# Mutating a minibinder against a Paenibacillus GNAT family acetyltransferase

The target is a GNAT family acetyltransferase from Paenibacillus.

Target sequence: MNIRPIQPSDNSAIEQVIRECLIEFGGNREGLAWADESMRDLYSYYNEADNRAYWIVEESGTVLGGCGIAPFAGSEQVCELQKMYLISATRGTGIAAELLQTALAFAGQHYKQCYLETLQTMGAANRFYNKHGFTALKEPFGGSEHFACDAWYIKDLFCFS

Starting binder sequence: KQYYLSTPSYEEVKAMTKEEYLETAALYIEALAEVEDEDDRARLIRMFKTLIELYAKYLKENQ

All structures and binding outcomes here are computed predictions, not laboratory measurements.

## Trial 1

What happens with asparagine in place of the binder's Lys1 and valine in place of its Ala31? Lys1 only grazes the target's Phe160 and Ser161, while Ala31, in helix 2, rests against that phenylalanine.

Computed binding goes down, and the starting design remains the parent sequence. No reliable complex is predicted. Branched valine may crowd the aromatic ring, though either mutation could be responsible.

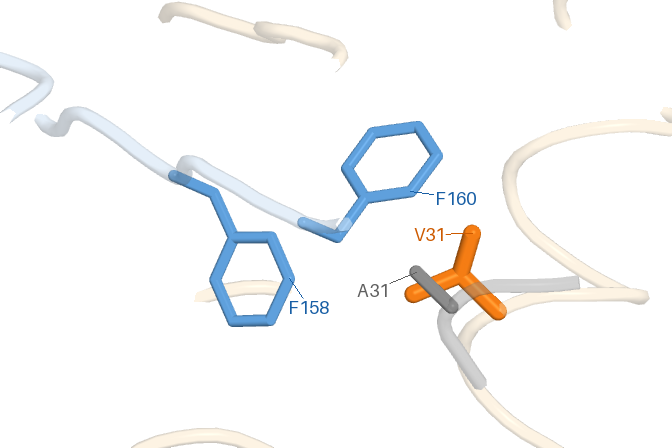
Valine in place of Ala31 is shown near target Phe158 and Phe160, with the old side chain gray, the new one orange and target residues blue. Dashes in these pictures mark polar contacts in a single prediction; the description keeps to bonds found in a majority of the models.

## Trial 2

How does the binder fare with aspartate in place of Glu11 and tyrosine in place of Arg43? Glu11, in helix 1, touches target Lys131. Arg43, in helix 3, lies against target Asp156 and the like-charged Lys112, and hydrogen-bonds to the backbone of target Leu157.

The variant scores far below the parent sequence, with no dependable placement. Tyrosine probably cannot reproduce arginine's backbone bond or its attraction to aspartate, although the pair obscures the cause.

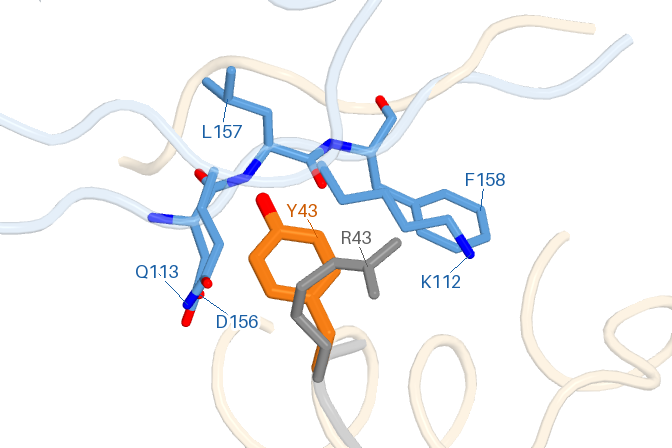
Tyrosine in place of Arg43 is overlaid on the earlier pose, near target Lys112, Asp156 and Leu157.

## Trial 3

What does glutamate in place of Ala31 do, where the binder's methyl group meets target Phe160?

The modelled interaction gets weaker, and the binder's position becomes uncertain. A longer, charged side chain likely fits poorly against the nonpolar ring. Together with the valine result, this suggests that position 31 has little room.

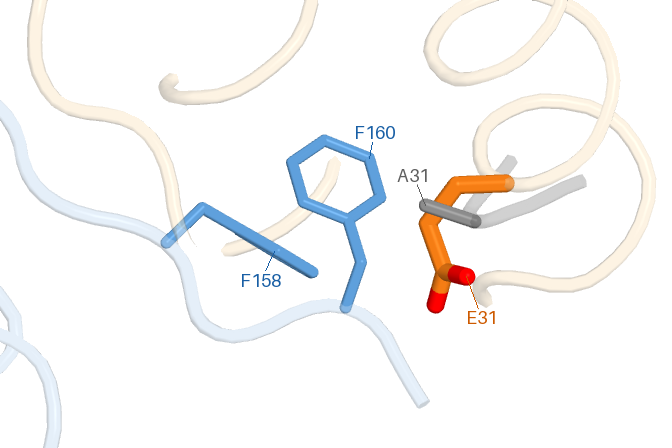
Glutamate in place of Ala31 appears with target Phe158 and Phe160.

## Trial 4

What follows from lysine in place of Gln2 and lysine in place of Glu34? The binder's Gln2, in the opening loop, touches target Cys159, and its Glu34, in helix 2, brushes target Phe160 and Ser161.

Computed binding goes up, and both mutations enter the parent sequence. Lys2 keeps the cysteine contact and Lys34 hydrogen-bonds to the backbone of target Ser161, while binder Tyr3 loses its contact with that serine. A positive charge may suit the end of the target chain better than a negative one, but neither mutation is tested alone.

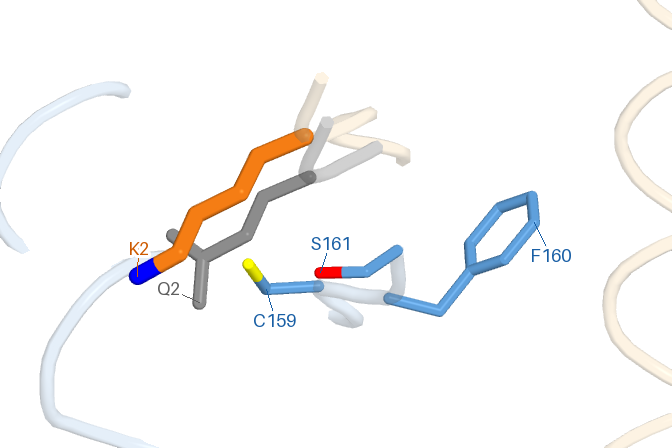
Lysine in place of Gln2 is shown with target Cys159, Phe160 and Ser161.

## Trial 5

What about serine in place of Glu30 and glutamine in place of Leu44? The binder's Glu30 leans on target Phe160 from helix 2, and its Leu44 meets target Phe158 from helix 3.

This pair badly underperforms in silico and yields no trustworthy complex. Short serine and polar glutamine plausibly leave both rings less well covered.

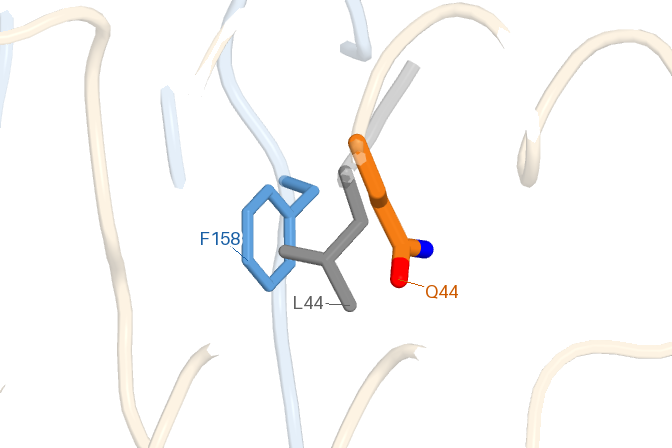
Glutamine in place of Leu44 appears beside target Phe158.

## Trial 6

What comes of glutamine in place of Leu5 and serine in place of Asp40? Leu5, on the binder's strand, pairs backbone to backbone with target Phe158. Asp40, in helix 3, touches that same residue and forms a salt bridge with target Lys112.

Computed binding drops sharply, and no clear arrangement emerges. Serine lacks the charge for a salt bridge, and glutamine, though capable of the same backbone bond, may disturb nonpolar packing around the strand.

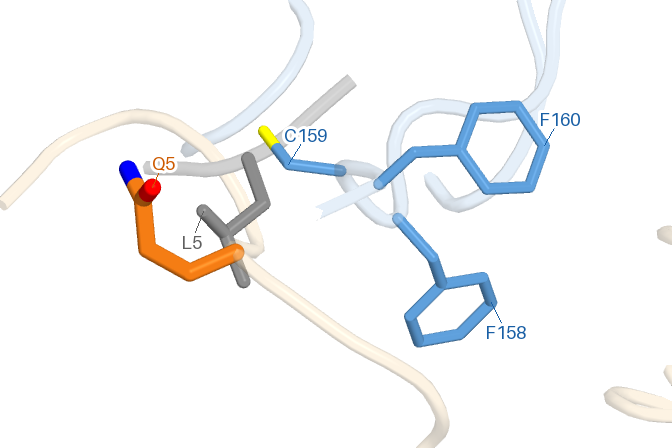
Glutamine in place of Leu5 is shown with target Phe158, Cys159 and Phe160.

## Trial 7

Does methionine in place of Tyr4 matter? This residue of the binder's strand lies against target Gly108, Gln109 and Cys159.

The variant scores about level with the parent sequence and is not kept. Methionine still touches target Gly108 but trades the other contacts for target Leu157, apparently an even exchange.

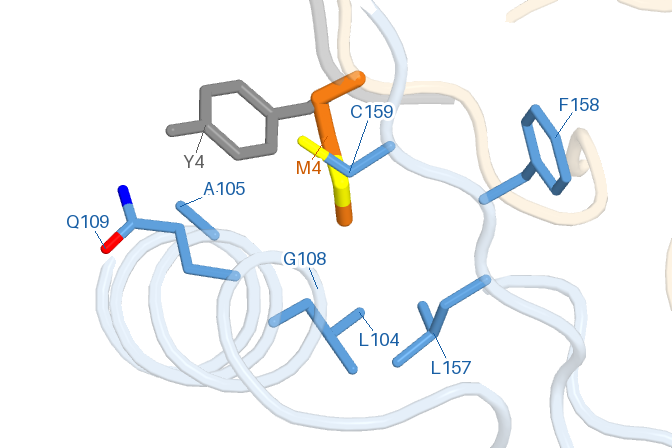
Methionine in place of Tyr4 appears among target residues including Gly108, Gln109, Leu157 and Cys159.

## Trial 8

How do aspartate in place of Glu11 and serine in place of Asp40 behave together? The binder's Glu11 contacts target Lys131, while its Asp40 pairs with target Lys112 and touches target Phe158.

The modelled interaction weakens. Asp11 keeps its lysine contact and binder Lys34 gains one with target Phe160, but Ser40 scarcely reaches either former partner. The missing salt bridge is the likeliest explanation, though it is not isolated.

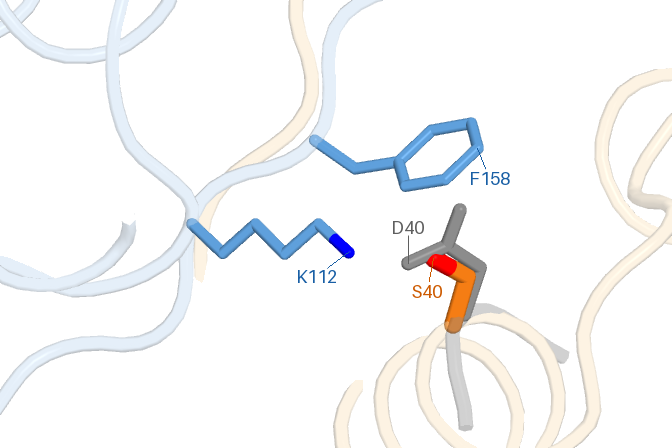
Serine in place of Asp40 is shown with target Lys112 and Phe158.

## Trial 9

What is the effect of phenylalanine in place of Val35 and isoleucine in place of Leu44? Both binder residues press on target Phe158, one from a loop and one from helix 3.

The variant scores far below the parent sequence and cannot be placed reliably. Both replacements are hydrophobic, so the trouble is probably shape: an added ring or a shifted branch may not fit around the target's phenylalanine.

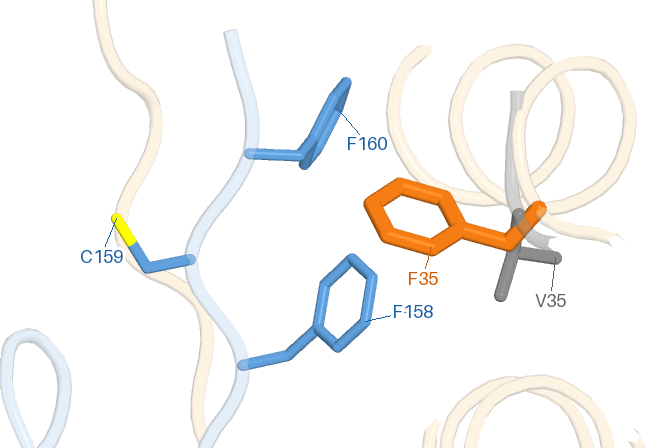
Phenylalanine in place of Val35 appears with target Phe158, Cys159 and Phe160.

## Trial 10

What happens with asparagine in place of Pro8, a binder loop residue that only skims target Gly133?

It outperforms the parent sequence in silico and is carried forward. Asn8 is just as lightly in touch with that glycine, so contacts do not explain the gain. Removing proline's rigid ring might let the loop settle differently.

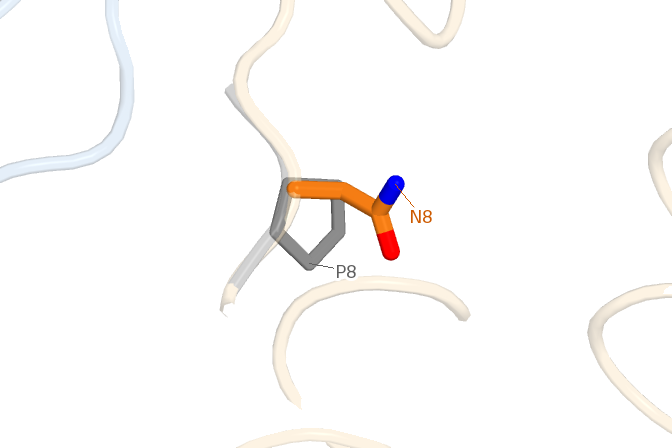
Asparagine in place of Pro8 is shown with no target residue close enough to draw.

## Trial 11

How does computed binding respond to glutamate in place of Lys18, a binder residue in helix 2 without lasting target contact?

It stays about the same, and the mutation is left behind. Glu18 makes no steady contact either, so the charge reversal is probably too remote to matter.

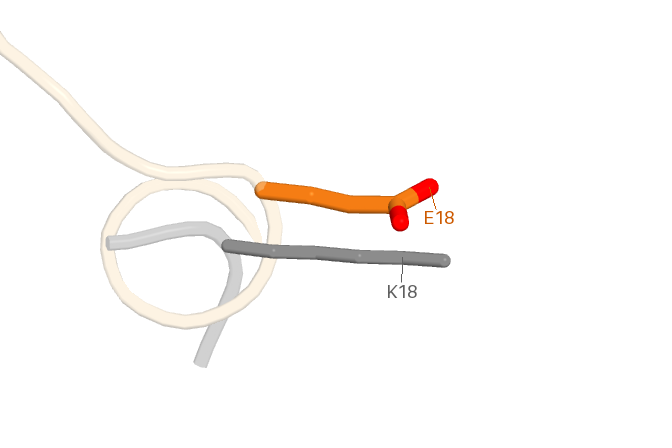
Glutamate in place of Lys18 appears with no target residue within drawing range.

## Trial 12

What about methionine in place of Lys1 and methionine in place of Leu27? In the current parent sequence, Lys1 brushes target Phe160 and Ser161, and Leu27, in helix 2, just reaches that phenylalanine.

The modelled interaction gets much weaker, with no settled complex. Such light contacts hardly explain the loss. Leucine may help brace the binder's fold, or the terminal lysine may matter in an unseen way.

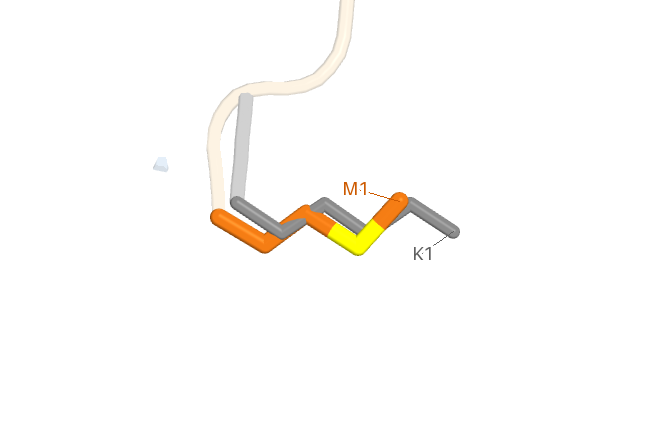
Methionine in place of Lys1 is shown with no target residue near enough to include.

## Trial 13

What results from methionine in place of Tyr4 along with glutamine in place of Thr50? The binder's Tyr4 now rests on target Gly108, and its Thr50, in helix 3, has no consistent target contact.

Computed binding rises, and both mutations join the parent sequence. Met4 lies against Leu104 and Ala105 of a target helix, while Gln50 still finds no steady partner. Elsewhere, binder Thr7 gains a hydrogen bond to the backbone of target Gly133. Binder Ser9 shifts from the target's His132 to its Lys131, which binder Glu11 releases, and binder Glu12 picks up the histidine.

Flexible, nonpolar methionine may suit that helical patch. Yet it made no clear difference alone in trial 7, so the gain may depend on Gln50 or the inherited Asn8.

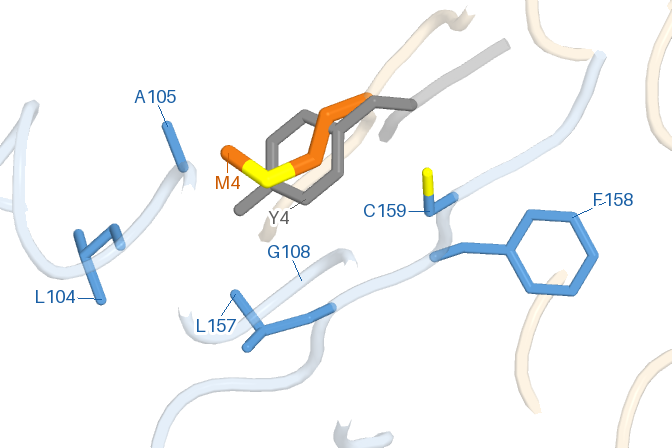
Methionine in place of Tyr4 appears with target residues including Leu104, Ala105 and Gly108.

## Trial 14

How does the binder fare with phenylalanine in place of Tyr3 and glutamate in place of Arg43? Tyr3, on the strand, shares a backbone hydrogen bond with target Phe160 and touches both it and target Ser161. Arg43 still meets target Lys112, Asp156 and Leu157.

The pair underperforms by a wide margin in silico, leaving its position unresolved. Glutamate removes the like charge beside the lysine, but its side chain cannot donate arginine's hydrogen bond and may repel the aspartate. Losing tyrosine's hydroxyl could also contribute.

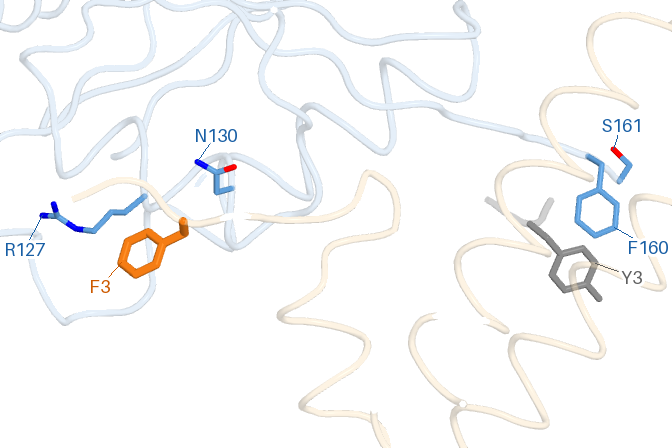
Phenylalanine in place of Tyr3 is overlaid on the earlier pose, with target Arg127, Asn130, Phe160 and Ser161.

## Trial 15

What do glycine in place of Tyr3 and aspartate in place of Ser9 do? The binder's Tyr3 lies along target Phe160 and Ser161, while its loop residue Ser9 touches target Lys131 and hydrogen-bonds to that residue's backbone.

Computed binding falls steeply, without a credible complex. Glycine removes the aromatic ring and may loosen the strand, while aspartate lacks serine's hydrogen-donating hydroxyl. Either could account for the drop.

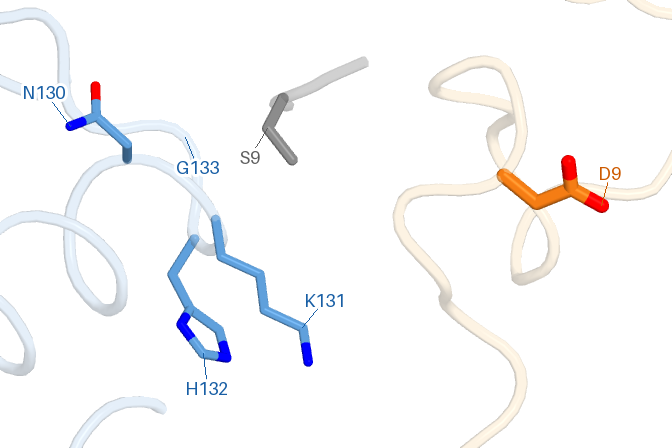
Aspartate in place of Ser9 is overlaid on the earlier pose, near target Lys131, His132 and Gly133.

## Trial 16

What comes of arginine in place of Lys1 and serine in place of Asp40? The binder's Lys1 grazes target Phe160 and Ser161, and its Asp40 bridges to target Lys112 while touching target Phe158.

The variant scores far below the parent sequence, and its placement is unclear. Every variant carrying Ser40 underperforms, which points to the salt bridge. However, every variant replacing Lys1 does too, and neither position is changed alone.

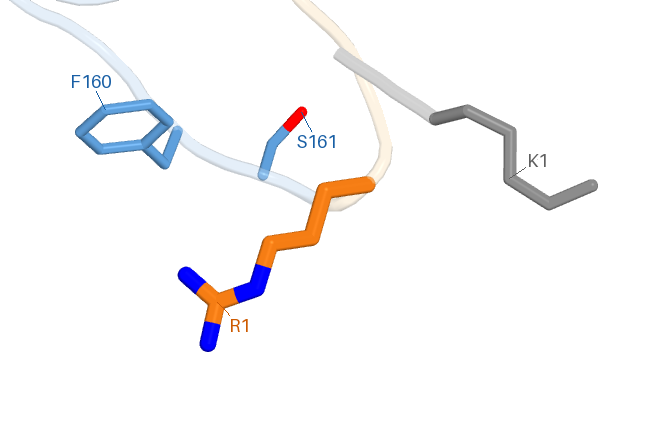
Arginine in place of Lys1 is shown with target Phe160 and Ser161.

## What the predictions favor

The best design comes from trial 13 and carries Lys2, Met4, Asn8, Lys34 and Gln50. It far outperforms the starting design in silico, with a confidently predicted interface.

Final binder sequence: KKYMLSTNSYEEVKAMTKEEYLETAALYIEALAKVEDEDDRARLIRMFKQLIELYAKYLKENQ

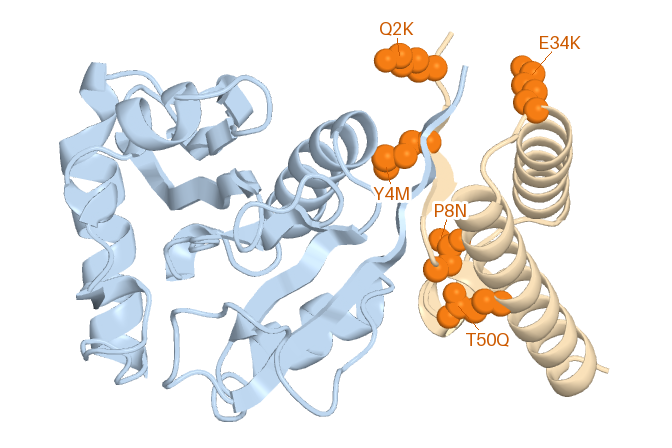
The final complex is shown with the target pale blue, the binder pale orange and side chains that differ from the start as orange spheres.

The predictions favor a binder whose Tyr3, Leu5 and Thr7 pair backbone to backbone with the target's strand at Phe160, Phe158 and Asp156. Closely fitting, mostly nonpolar side chains surround the two rings: binder Leu5, Leu27 and Glu30 at target Phe160, binder Val35, Leu44 and Met47 at target Phe158, and the binder's small Ala31 touching both.

Around this core, they favor an acid at binder position 40 facing target Lys112, and arginines at 43 and 46 for the target's Leu157 backbone and Asp156. Lysines at binder positions 2 and 34 help as a pair, as do methionine at 4 and glutamine at 50, while asparagine at 8 helps as a single mutation.

The predictions argue against enlarging or charging binder position 31. Less certainly, because these mutations come in pairs, they also disfavor reshaping the binder's residues around the two rings, making them more polar, or replacing its Lys1, Tyr3, Ser9, Asp40 or Arg43.